# Side-chain changes in an antibody Fv against a phenol hydroxylase

Target, a phenol hydroxylase sequence from Hyphomicrobiales: MHHANYPHQFDKEQPSHAFSIPREGELAKLFQQAFPEGYFDETHKEWRIDWDHTQFPDQGQRIEAFATAHDLEVLHRY

Starting antibody Fv: VH: QVQLQQSGPELVRPGVSVKISCKGSGYSFTRSAMHWVKQSHAESLEWIGVIYPRRRETNYNQKFKDKATMTVDISSSTAYLELARLTSEDSAIYYCARLSSWLFADDYWGQGTLVTVSS VL: DIVMTQTPKFLLVSAGDKVTITCKASQSVRSLVTWYQQKPGQSPKLLIYYASYRAAGVPDRFTGSGYGTDFTFTISTVQAEDLAVYFCQQVFTEQPTFGGGTKVEIK

Predicted starting complex, target first:
Amino acid sequence: MHHANYPHQFDKEQPSHAFSIPREGELAKLFQQAFPEGYFDETHKEWRIDWDHTQFPDQGQRIEAFATAHDLEVLHRY
Amino acid sequence: QVQLQQSGPELVRPGVSVKISCKGSGYSFTRSAMHWVKQSHAESLEWIGVIYPRRRETNYNQKFKDKATMTVDISSSTAYLELARLTSEDSAIYYCARLSSWLFADDYWGQGTLVTVSS
Amino acid sequence: DIVMTQTPKFLLVSAGDKVTITCKASQSVRSLVTWYQQKPGQSPKLLIYYASYRAAGVPDRFTGSGYGTDFTFTISTVQAEDLAVYFCQQVFTEQPTFGGGTKVEIK
């Protein structure tokens, strides 16, 4: 199994979606299951998903489904 | 069906303020960001800003930071754009838009509100 | 701010012609460009997102391409109902910006 080898700069402009979910708890576990590509942003206390339509063409459907299922506001981060 | 219904046209004098409304229906108002866009003429669109209704978080285009104020009333599912100290340069059509939070689905736009600042 | 330079400003074409519109970004926006159509008297409508993907219900004659700074929007066989102003927009930064628009008229 290989990770993609690209620069990883969370402080850089990286358009993303985010949910205001605590770092730990049941909802955080469900998020990680739905979004293995997601990560926690300690600065905003949010779980983020970087936009990558090429690698994850179903990302938008998963975001909408998760937001609906858990009554979450979808945030855009840059 | 998602609908964004905006308030009617405004004819105002220079120096006053105007407040435009945008009522959302057919979706969960608090889960989706609301954008505002200015159209000064047929070939000019400018992004004003975005408001996240549940958090009341806003992000403004720097050009509009001292001109525009975005607010919401969650109980009525209504977003507002207030424009201060109007001049003739503020004459435009103003749109609210619920842009896709995932950028690959349909967008939804209000019908536009014409603001005319008479000299 | 990222400047989106859209060309041309105006096209007068015949039905059946190919229309090509370009947007050049002042710095890389990767694939994060959308294209809108605005018919007379109507609100803007999303046609293309992520540089090259058609929104739901958008006919195949509308295509987009590009990566980085140079983006192209094409109508392969223009029809009378395609009379509109077309806009690109970068959505890469928290200050999204539109191109200057292209008015397409049919003879």
């Amino acid at each position: 199994m290989h990770h993609a080898n690209y620069p990883h700069q969370f402080d850089k402009e990286q358009p993303s979606h985010a949910f205001s979910i605590p770092r730990e708890g049941e909802l955080a576990k469900l998020f990680q299951q739905a979004f293995p590509e997601g990560y926690f942003d300690e600065t905003h206390k949010e779980w983020r998903i970087d936009w990558d339509h090429t690698q994850f063409p179903d990302q938008g459907q998963r975001i909408e489904a998760f937001a609906t299922a858990h009554d979450l506001e979808v945030l855009h981060r840059y | 069906q998602v609908q964004l219904q905006q308030s009617g046209p405004e004819l105002v004098r220079p120096g006053v303020s105007v407040k435009i409304s945008c009522k959302g229906s057919g979706y969960s108002f608090t889960r989706s960001a609301m954008h505002w866009v200015k159209q000064s003429h047929a070939e000019s669109l400018e992004w004003i800003g975005v408001i996240y209704p549940r958090r009341r978080e806003t992000n403004y285009n720097q050009k509009f930071k001292d001109k525009a104020t975005m607010t919401v009333d969650i109980s009525s599912s209504t977003a507002y754009l207030e424009l201060a100290r109007l001049t003739s340069e503020d004459s435009a059509i103003y749109y609210c838009a619920r842009l896709s939070s995932w950028l690959f689905a349909d967008d939804y736009w209000g019908q536009g509100t014409l603001v005319t600042v008479s000299s | 701010d990222i400047v989106m330079t859209q060309t041309p400003k105006f096209l007068l074409v015949s039905a059946g012609d190919k229309v090509t519109i370009t947007c050049k970004a002042s710095q890389s926006v990767r694939s994060l460009v959308t294209w809108y159509q605005q018919k007379p008297g109507q609100s803007p409508k999303l046609l293309i997102y992520y540089a090259s993907y058609r929104a739901a219900g958008v006919p195949d004659r509308f295509t987009g391409s590009g990566y980085g700074t140079d983006f192209t929007f094409t109508i392969s066989t223009v029809q009378a109902e395609d009379l509109a102003v077309y806009f690109c927009q970068q959505v890469f930064t928290e200050q999204p910006t539109f191109g200057g628009g292209t008015k397409v008229e049919i003879k």

The site on the target spanned strand residues such as His17, Glu46 and Leu75 to Arg77, a helix including Gly60 and Glu64, and loops carrying Pro15, Trp51, His53, Asp71, Glu73 and Tyr78. Antibody residues are marked HC (heavy chain) or LC (light chain) and numbered sequentially along each chain; unmarked residues belong to the target.

All structures and outcomes were computed, and none was measured at the bench. Each design was compared with the template, meaning the best design up to that point.

## HC S101G

HC Ser101, in CDR-H3, only grazed Trp51 and His76. With glycine there, the design outperformed the starting antibody in silico and became the template. HC Gly101 made only faint contact with His17, so the contacts did not explain the gain. Glycine may have let the loop settle closer to the target.

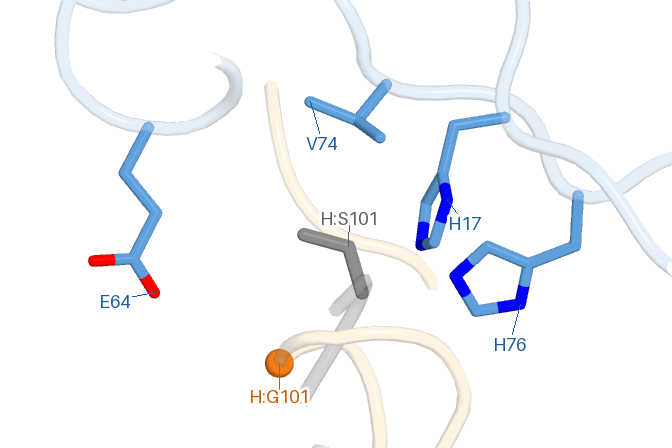
HC S101G near His17, Glu64, Val74 and His76, with the old side chain gray, the new one orange and target residues blue. Only one of the repeated predictions is pictured each time, with dashes for its possible hydrogen bonds; the discussion ignores those that don't recur across predictions.

## LC P96K

LC Pro96, in CDR-L3, had no consistent contact with the target. Lysine was predicted to boost binding and was carried forward. It hydrogen-bonded to Tyr78, while HC Leu99 gained packing against His76 and HC Phe104 against Pro15 and Ser16. The long side chain probably helped by reaching a partner that proline could not, and perhaps by reseating CDR-H3.

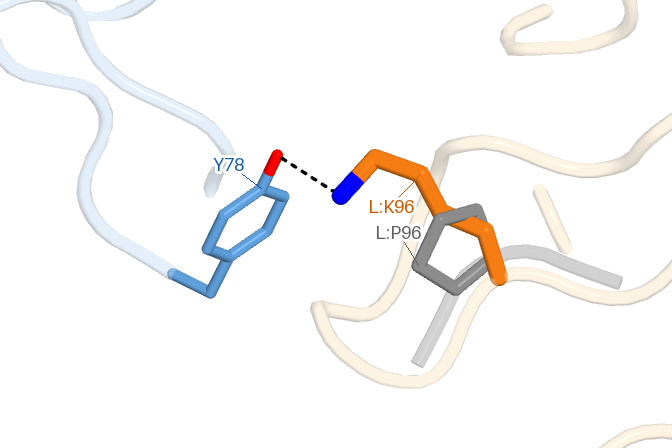
LC P96K beside Tyr78.

## LC R30Y

In CDR-L1, LC Arg30 formed a hydrogen bond with Gln14. The tyrosine design came out far behind in the prediction. The ring lay against Phe10, but the Gln14 bond disappeared. CDR-H3 contacts also shifted: HC Trp102 left Gly60 for Pro15, His76 and Tyr78, and HC Leu99 lost His76. A positive, polar side chain likely suited this stretch, with its acidic Asp11 and Glu13, better than a ring did.

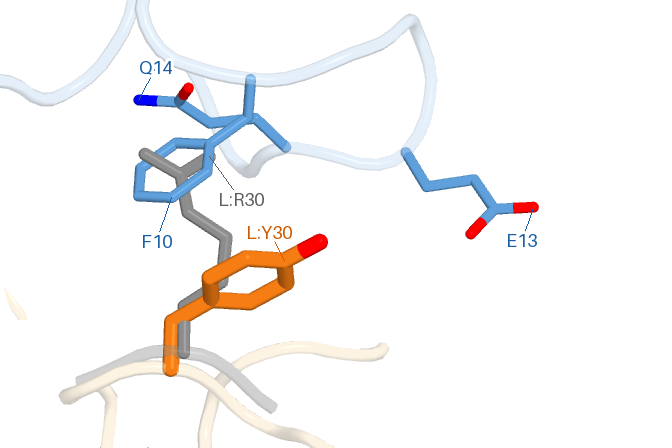
LC R30Y with Phe10, Glu13 and Gln14.

## HC S100K

HC Ser100, in CDR-H3, brushed His76. Lysine made the modelled interaction much weaker, even though it formed a salt bridge with Glu64. The contacts offered no explanation, though a long, charged side chain may have been hard to accommodate within this loop.

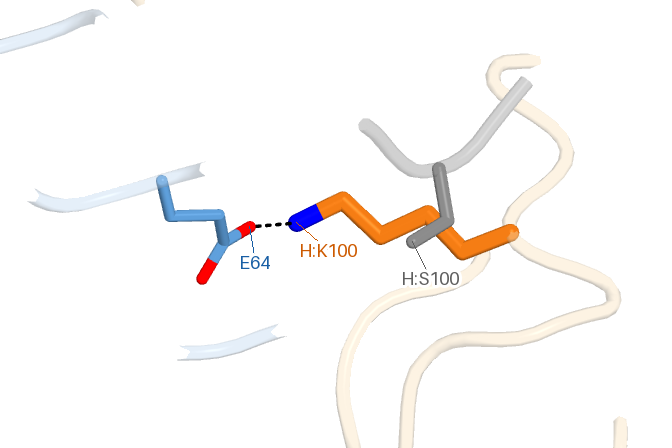
HC S100K beside Glu64.

## LC Y49Q

The framework residue LC Tyr49 rested against His53. Changing it to glutamine was predicted to be severely damaging. LC Gln49 found no stable partner, and HC Leu99, HC Gly101 and HC Phe104 lost contacts with His76, His17 and Pro15, respectively. The aromatic ring may have supported the neighboring CDR-H3 as well as touching the target.

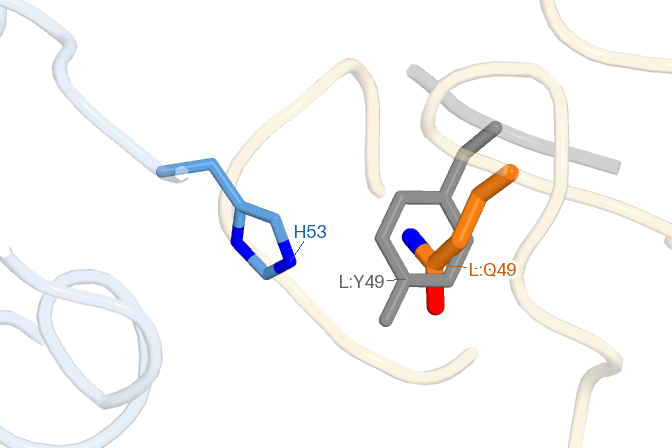
LC Y49Q near His53.

## HC P53T

HC Pro53, in CDR-H2, made marginal contact with Glu73. Threonine came out ahead in the prediction and joined HC S101G and LC P96K in the template. Its backbone formed a hydrogen bond with Glu73. Proline has no amide hydrogen to donate, so freeing that backbone group was the likely benefit.

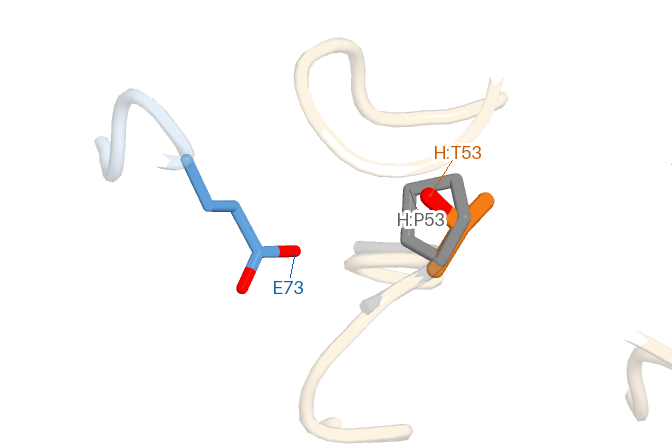
HC P53T beside Glu73.

## HC S100L

Leucine was tried at HC Ser100, which still lay lightly against His76. This design underperformed the template in silico. Leucine touched His76 no more firmly, and although new contacts appeared elsewhere, HC Leu99 and HC Gly101 lost their hold on His76 and HC Trp102 left Gly60. Together with the lysine result, this suggested that the position needed a small side chain.

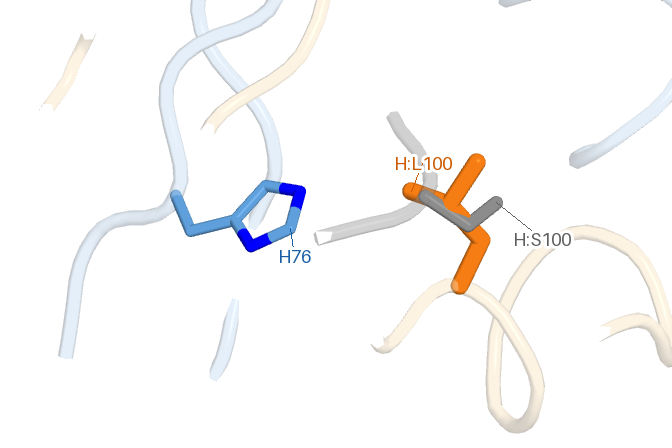
HC S100L near His76.

## HC L103W

In the template, HC Leu103 of CDR-H3 only skimmed Trp51. Tryptophan was predicted to diminish binding. It packed against Trp51 and Gly60, but HC Gly101 lost its backbone hydrogen bond to His76, and HC Trp102 lost its packing on Ile63 and its bond to Glu64. The larger ring apparently gained contact by displacing its neighbors.

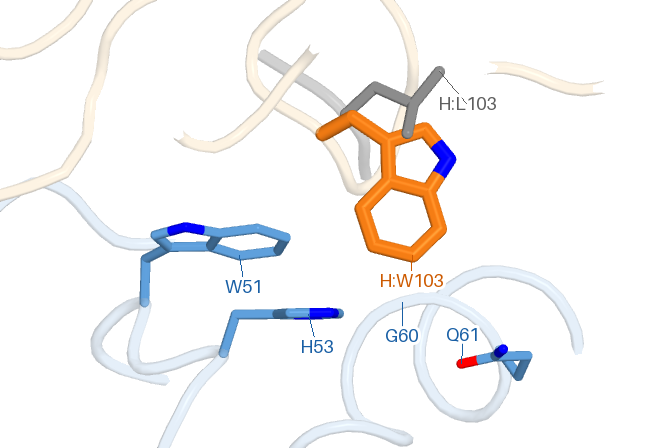
HC L103W among Trp51, His53, Gly60 and Gln61.

## HC R55Y

HC Arg55, in CDR-H2, formed a salt bridge with Glu46, packed against Glu73 and Leu75, and bonded to Glu73 through its backbone. It also lay near the like-charged Arg77. With tyrosine, the design underperformed by a wide margin in silico. The ring packed against Ser20, Glu73 and Leu75, but the salt bridge and backbone bond were gone. Their loss probably outweighed any relief from repulsion by Arg77.

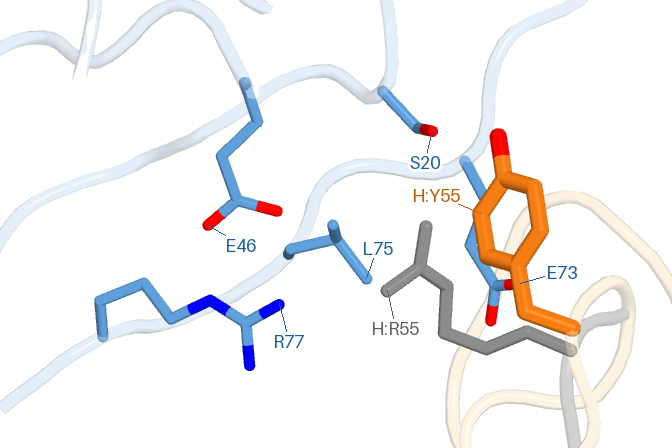
HC R55Y with Ser20, Glu46, Glu73, Leu75 and Arg77.

## LC E94K

LC Glu94, in CDR-L3, packed against Tyr78. Reversing its charge was predicted to be tolerated, with essentially no difference, and the template kept glutamate. Lysine lay against Tyr78 too, suggesting that the contact depended on the side chain's methylene groups more than on the sign of its charge.

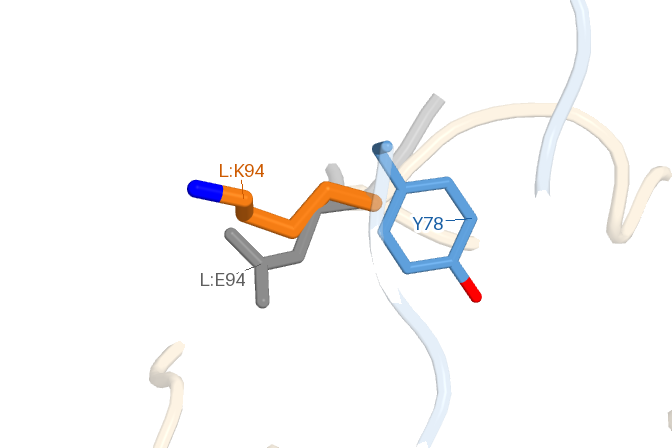
LC E94K beside Tyr78.

## LC E94V

Valine was then placed at LC Glu94, the same neighbor of Tyr78. The modelled interaction got far weaker. Valine still packed against Tyr78, so the contacts did not account for the drop. Glutamate and lysine are both long, flexible and polar, and a short, branched hydrophobic residue may have fitted the loop poorly.

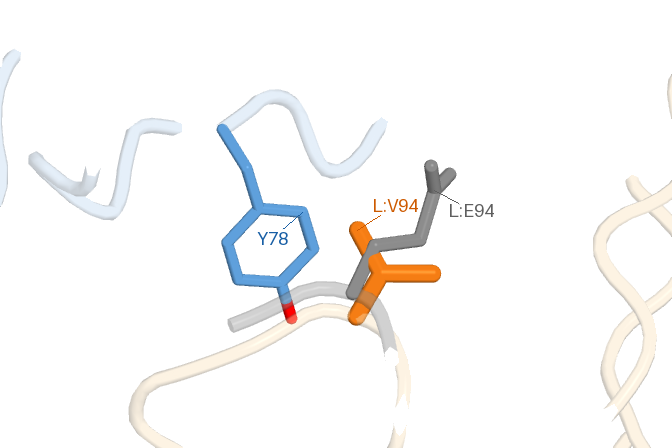
LC E94V beside Tyr78.

## HC R54G

HC Arg54, in CDR-H2, held Asp71 through a salt bridge and a hydrogen bond to that residue's backbone. It also packed against Glu73 and bonded to it through its own backbone. Glycine was predicted to diminish binding sharply. Only the backbone bond to Glu73 survived at this position, and HC Arg55 lost its equivalent bond. The arginine side chain probably anchored CDR-H2 on this acidic loop.

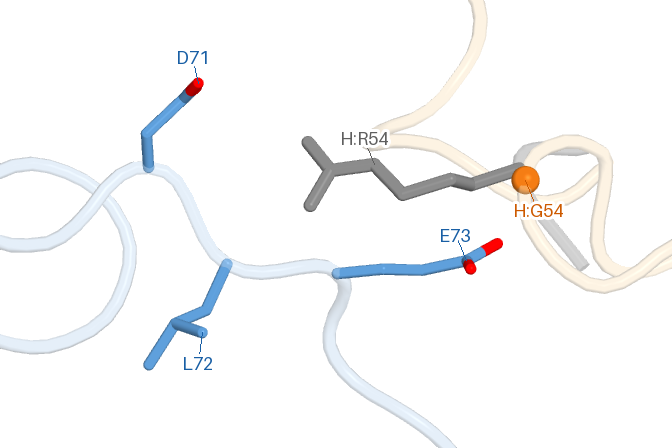
HC R54G with Asp71, Leu72 and Glu73.

## LC L32W

LC Leu32, in CDR-L1, sat against Pro15 and Trp51. The tryptophan design came out behind in the prediction. It reached the same partners, while LC Tyr50 lost contact with His53 and HC Trp102 stopped packing on Glu64. Leucine seemed to fill the space already, so extra bulk likely pushed nearby residues away.

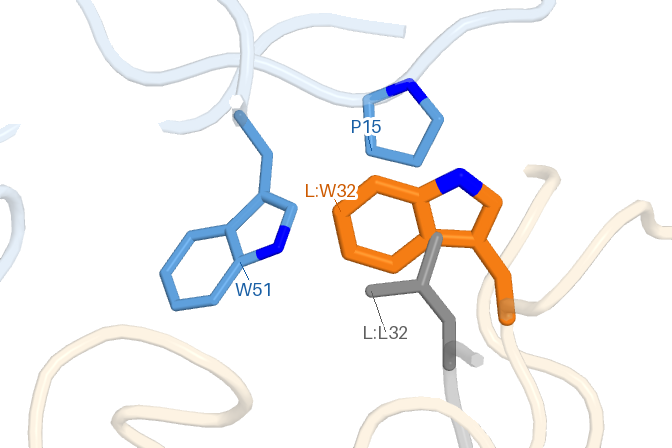
LC L32W against Pro15 and Trp51.

## HC Y52G

HC Tyr52, in CDR-H2, lay against Leu75 and hydrogen-bonded to the backbone of His76. Removing its side chain was predicted to be highly damaging. The complex could not be modelled with confidence, so no new contacts could be assigned. By combining packing with a hydrogen bond, tyrosine may have fixed the antibody's position along the strand.

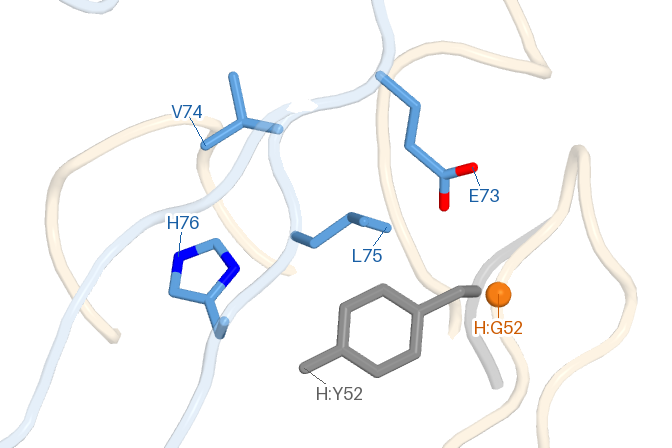
HC Y52G near Glu73, Val74, Leu75 and His76.

## HC R55S

Serine was tried at HC Arg55, the salt-bridge partner of Glu46. The modelled interaction got weaker, though by less than with tyrosine. HC Ser55 kept the backbone bond to Glu73 and added a side-chain bond to it, which may have softened the loss. Neither substitute paired with Glu46, pointing to that salt bridge as a reason to keep arginine.

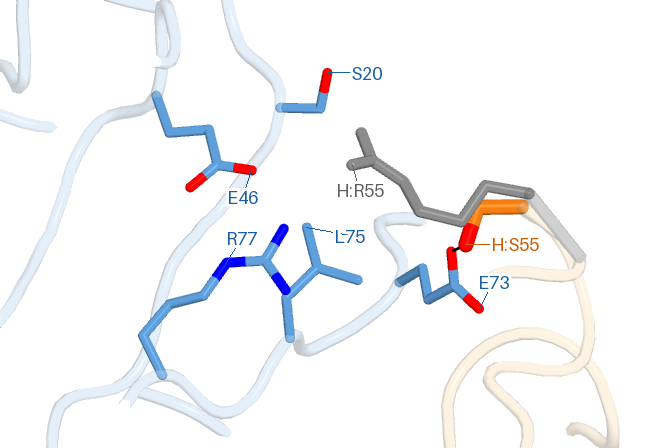
HC R55S with Ser20, Glu46, Glu73, Leu75 and Arg77.

## HC F104Y

HC Phe104, in CDR-H3, nestled among Pro15, Ser16, His17, Trp51, His76 and Tyr78. Tyrosine underperformed it in silico. The new ring kept much of the packing but lost Ser16 and Tyr78, and its hydroxyl made no hydrogen bond to the target. The pocket probably had little room for an added polar group.

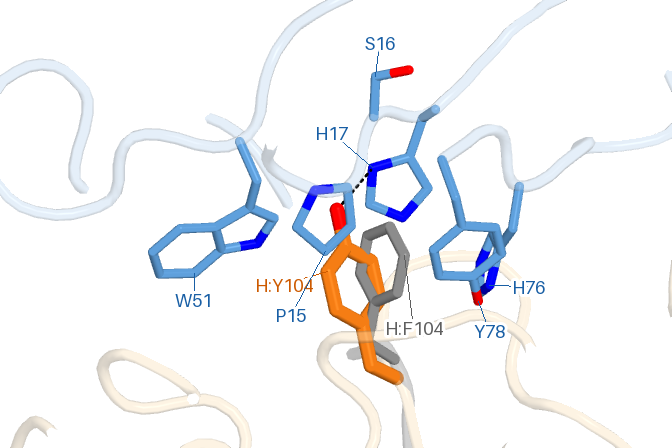
HC F104Y among Pro15, Ser16, His17, Trp51, His76 and Tyr78.

## HC R54K

Lysine replaced HC Arg54, which gripped Asp71 and lay along Glu73. This change was predicted to diminish binding, less severely than glycine had. HC Lys54 preserved the Glu73 contacts but no longer engaged Asp71. Positive charge alone appeared insufficient, and the reach and hydrogen-bonding geometry of the guanidinium group likely mattered.

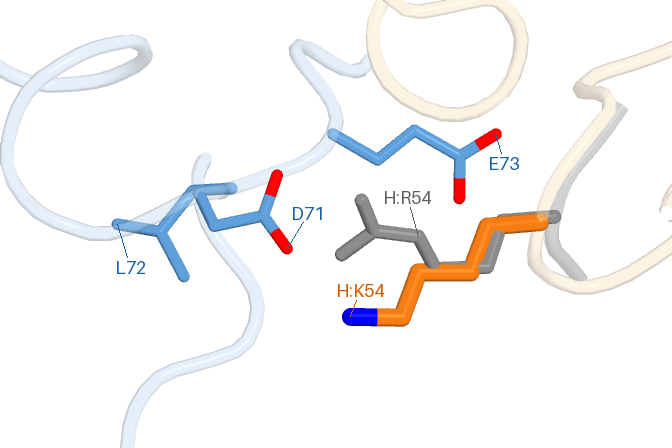
HC R54K with Asp71, Leu72 and Glu73.

## HC F104E

Glutamate was substituted for HC Phe104, in the pocket lined by Pro15, Trp51 and His76. The design came out behind the template in the prediction. HC Glu104 abandoned the pocket and hydrogen-bonded to Gln61, while HC Trp102 moved from Gly60 to Trp51 and His76. As with tyrosine, the result suggested that this pocket preferred a nonpolar ring.

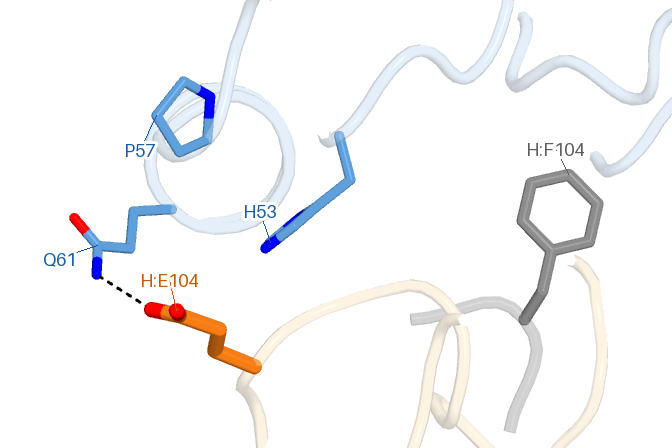
HC F104E with His53, Pro57 and Gln61, the previous antibody superimposed on the new pose.

## The resulting design

The best design combined HC S101G, HC P53T and LC P96K. It far outperformed the starting antibody in silico, and its interface was modelled with confidence.

Its sequence: VH: QVQLQQSGPELVRPGVSVKISCKGSGYSFTRSAMHWVKQSHAESLEWIGVIYTRRRETNYNQKFKDKATMTVDISSSTAYLELARLTSEDSAIYYCARLSGWLFADDYWGQGTLVTVSS VL: DIVMTQTPKFLLVSAGDKVTITCKASQSVRSLVTWYQQKPGQSPKLLIYYASYRAAGVPDRFTGSGYGTDFTFTISTVQAEDLAVYFCQQVFTEQKTFGGGTKVEIK

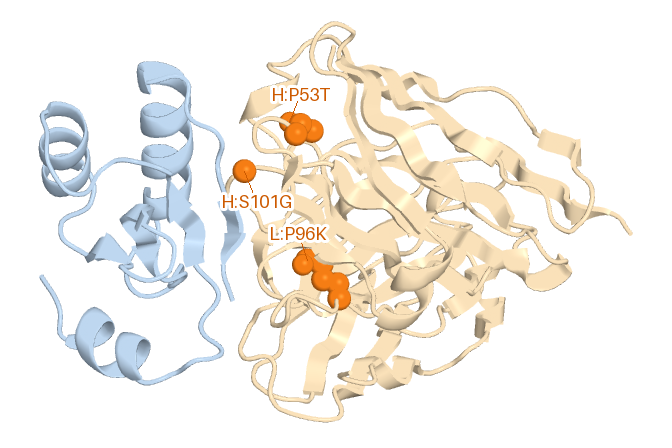
The whole final complex, with the target pale blue, the antibody pale orange and side chains differing from the start as orange spheres.

## What the target wanted from a binder

Along the target's acidic loop and strand, the predictions favored arginine at HC 54 for Asp71 and at HC 55 for Glu46, tyrosine at HC 52 for Leu75 and His76, and a backbone at HC 53 free to bond with Glu73. HC Arg31 and HC Glu57 paired with Asp71 and Arg77, but were never varied.

In CDR-H3, they favored small residues at HC 100 and HC 101, leucine over tryptophan at HC 103, and phenylalanine at HC 104 for the pocket around Pro15, Trp51 and His76. HC Trp102, also untested, lay against the helix.

In the light chain, they favored arginine at LC 30, which ended up paired with Asp11, and leucine at LC 32. Tyrosine was preferred at LC 49, although its His53 contact did not persist in the final model. Near Tyr78, they favored lysine at LC 96 and a long, polar residue of either charge at LC 94.

The predictions argued against replacing the interface arginines, removing the HC 52 or LC 49 rings, adding polarity at HC 104, placing valine at LC 94, and adding bulk at HC 100, HC 103 or LC 32. A new contact often failed to help when it came at the expense of existing ones.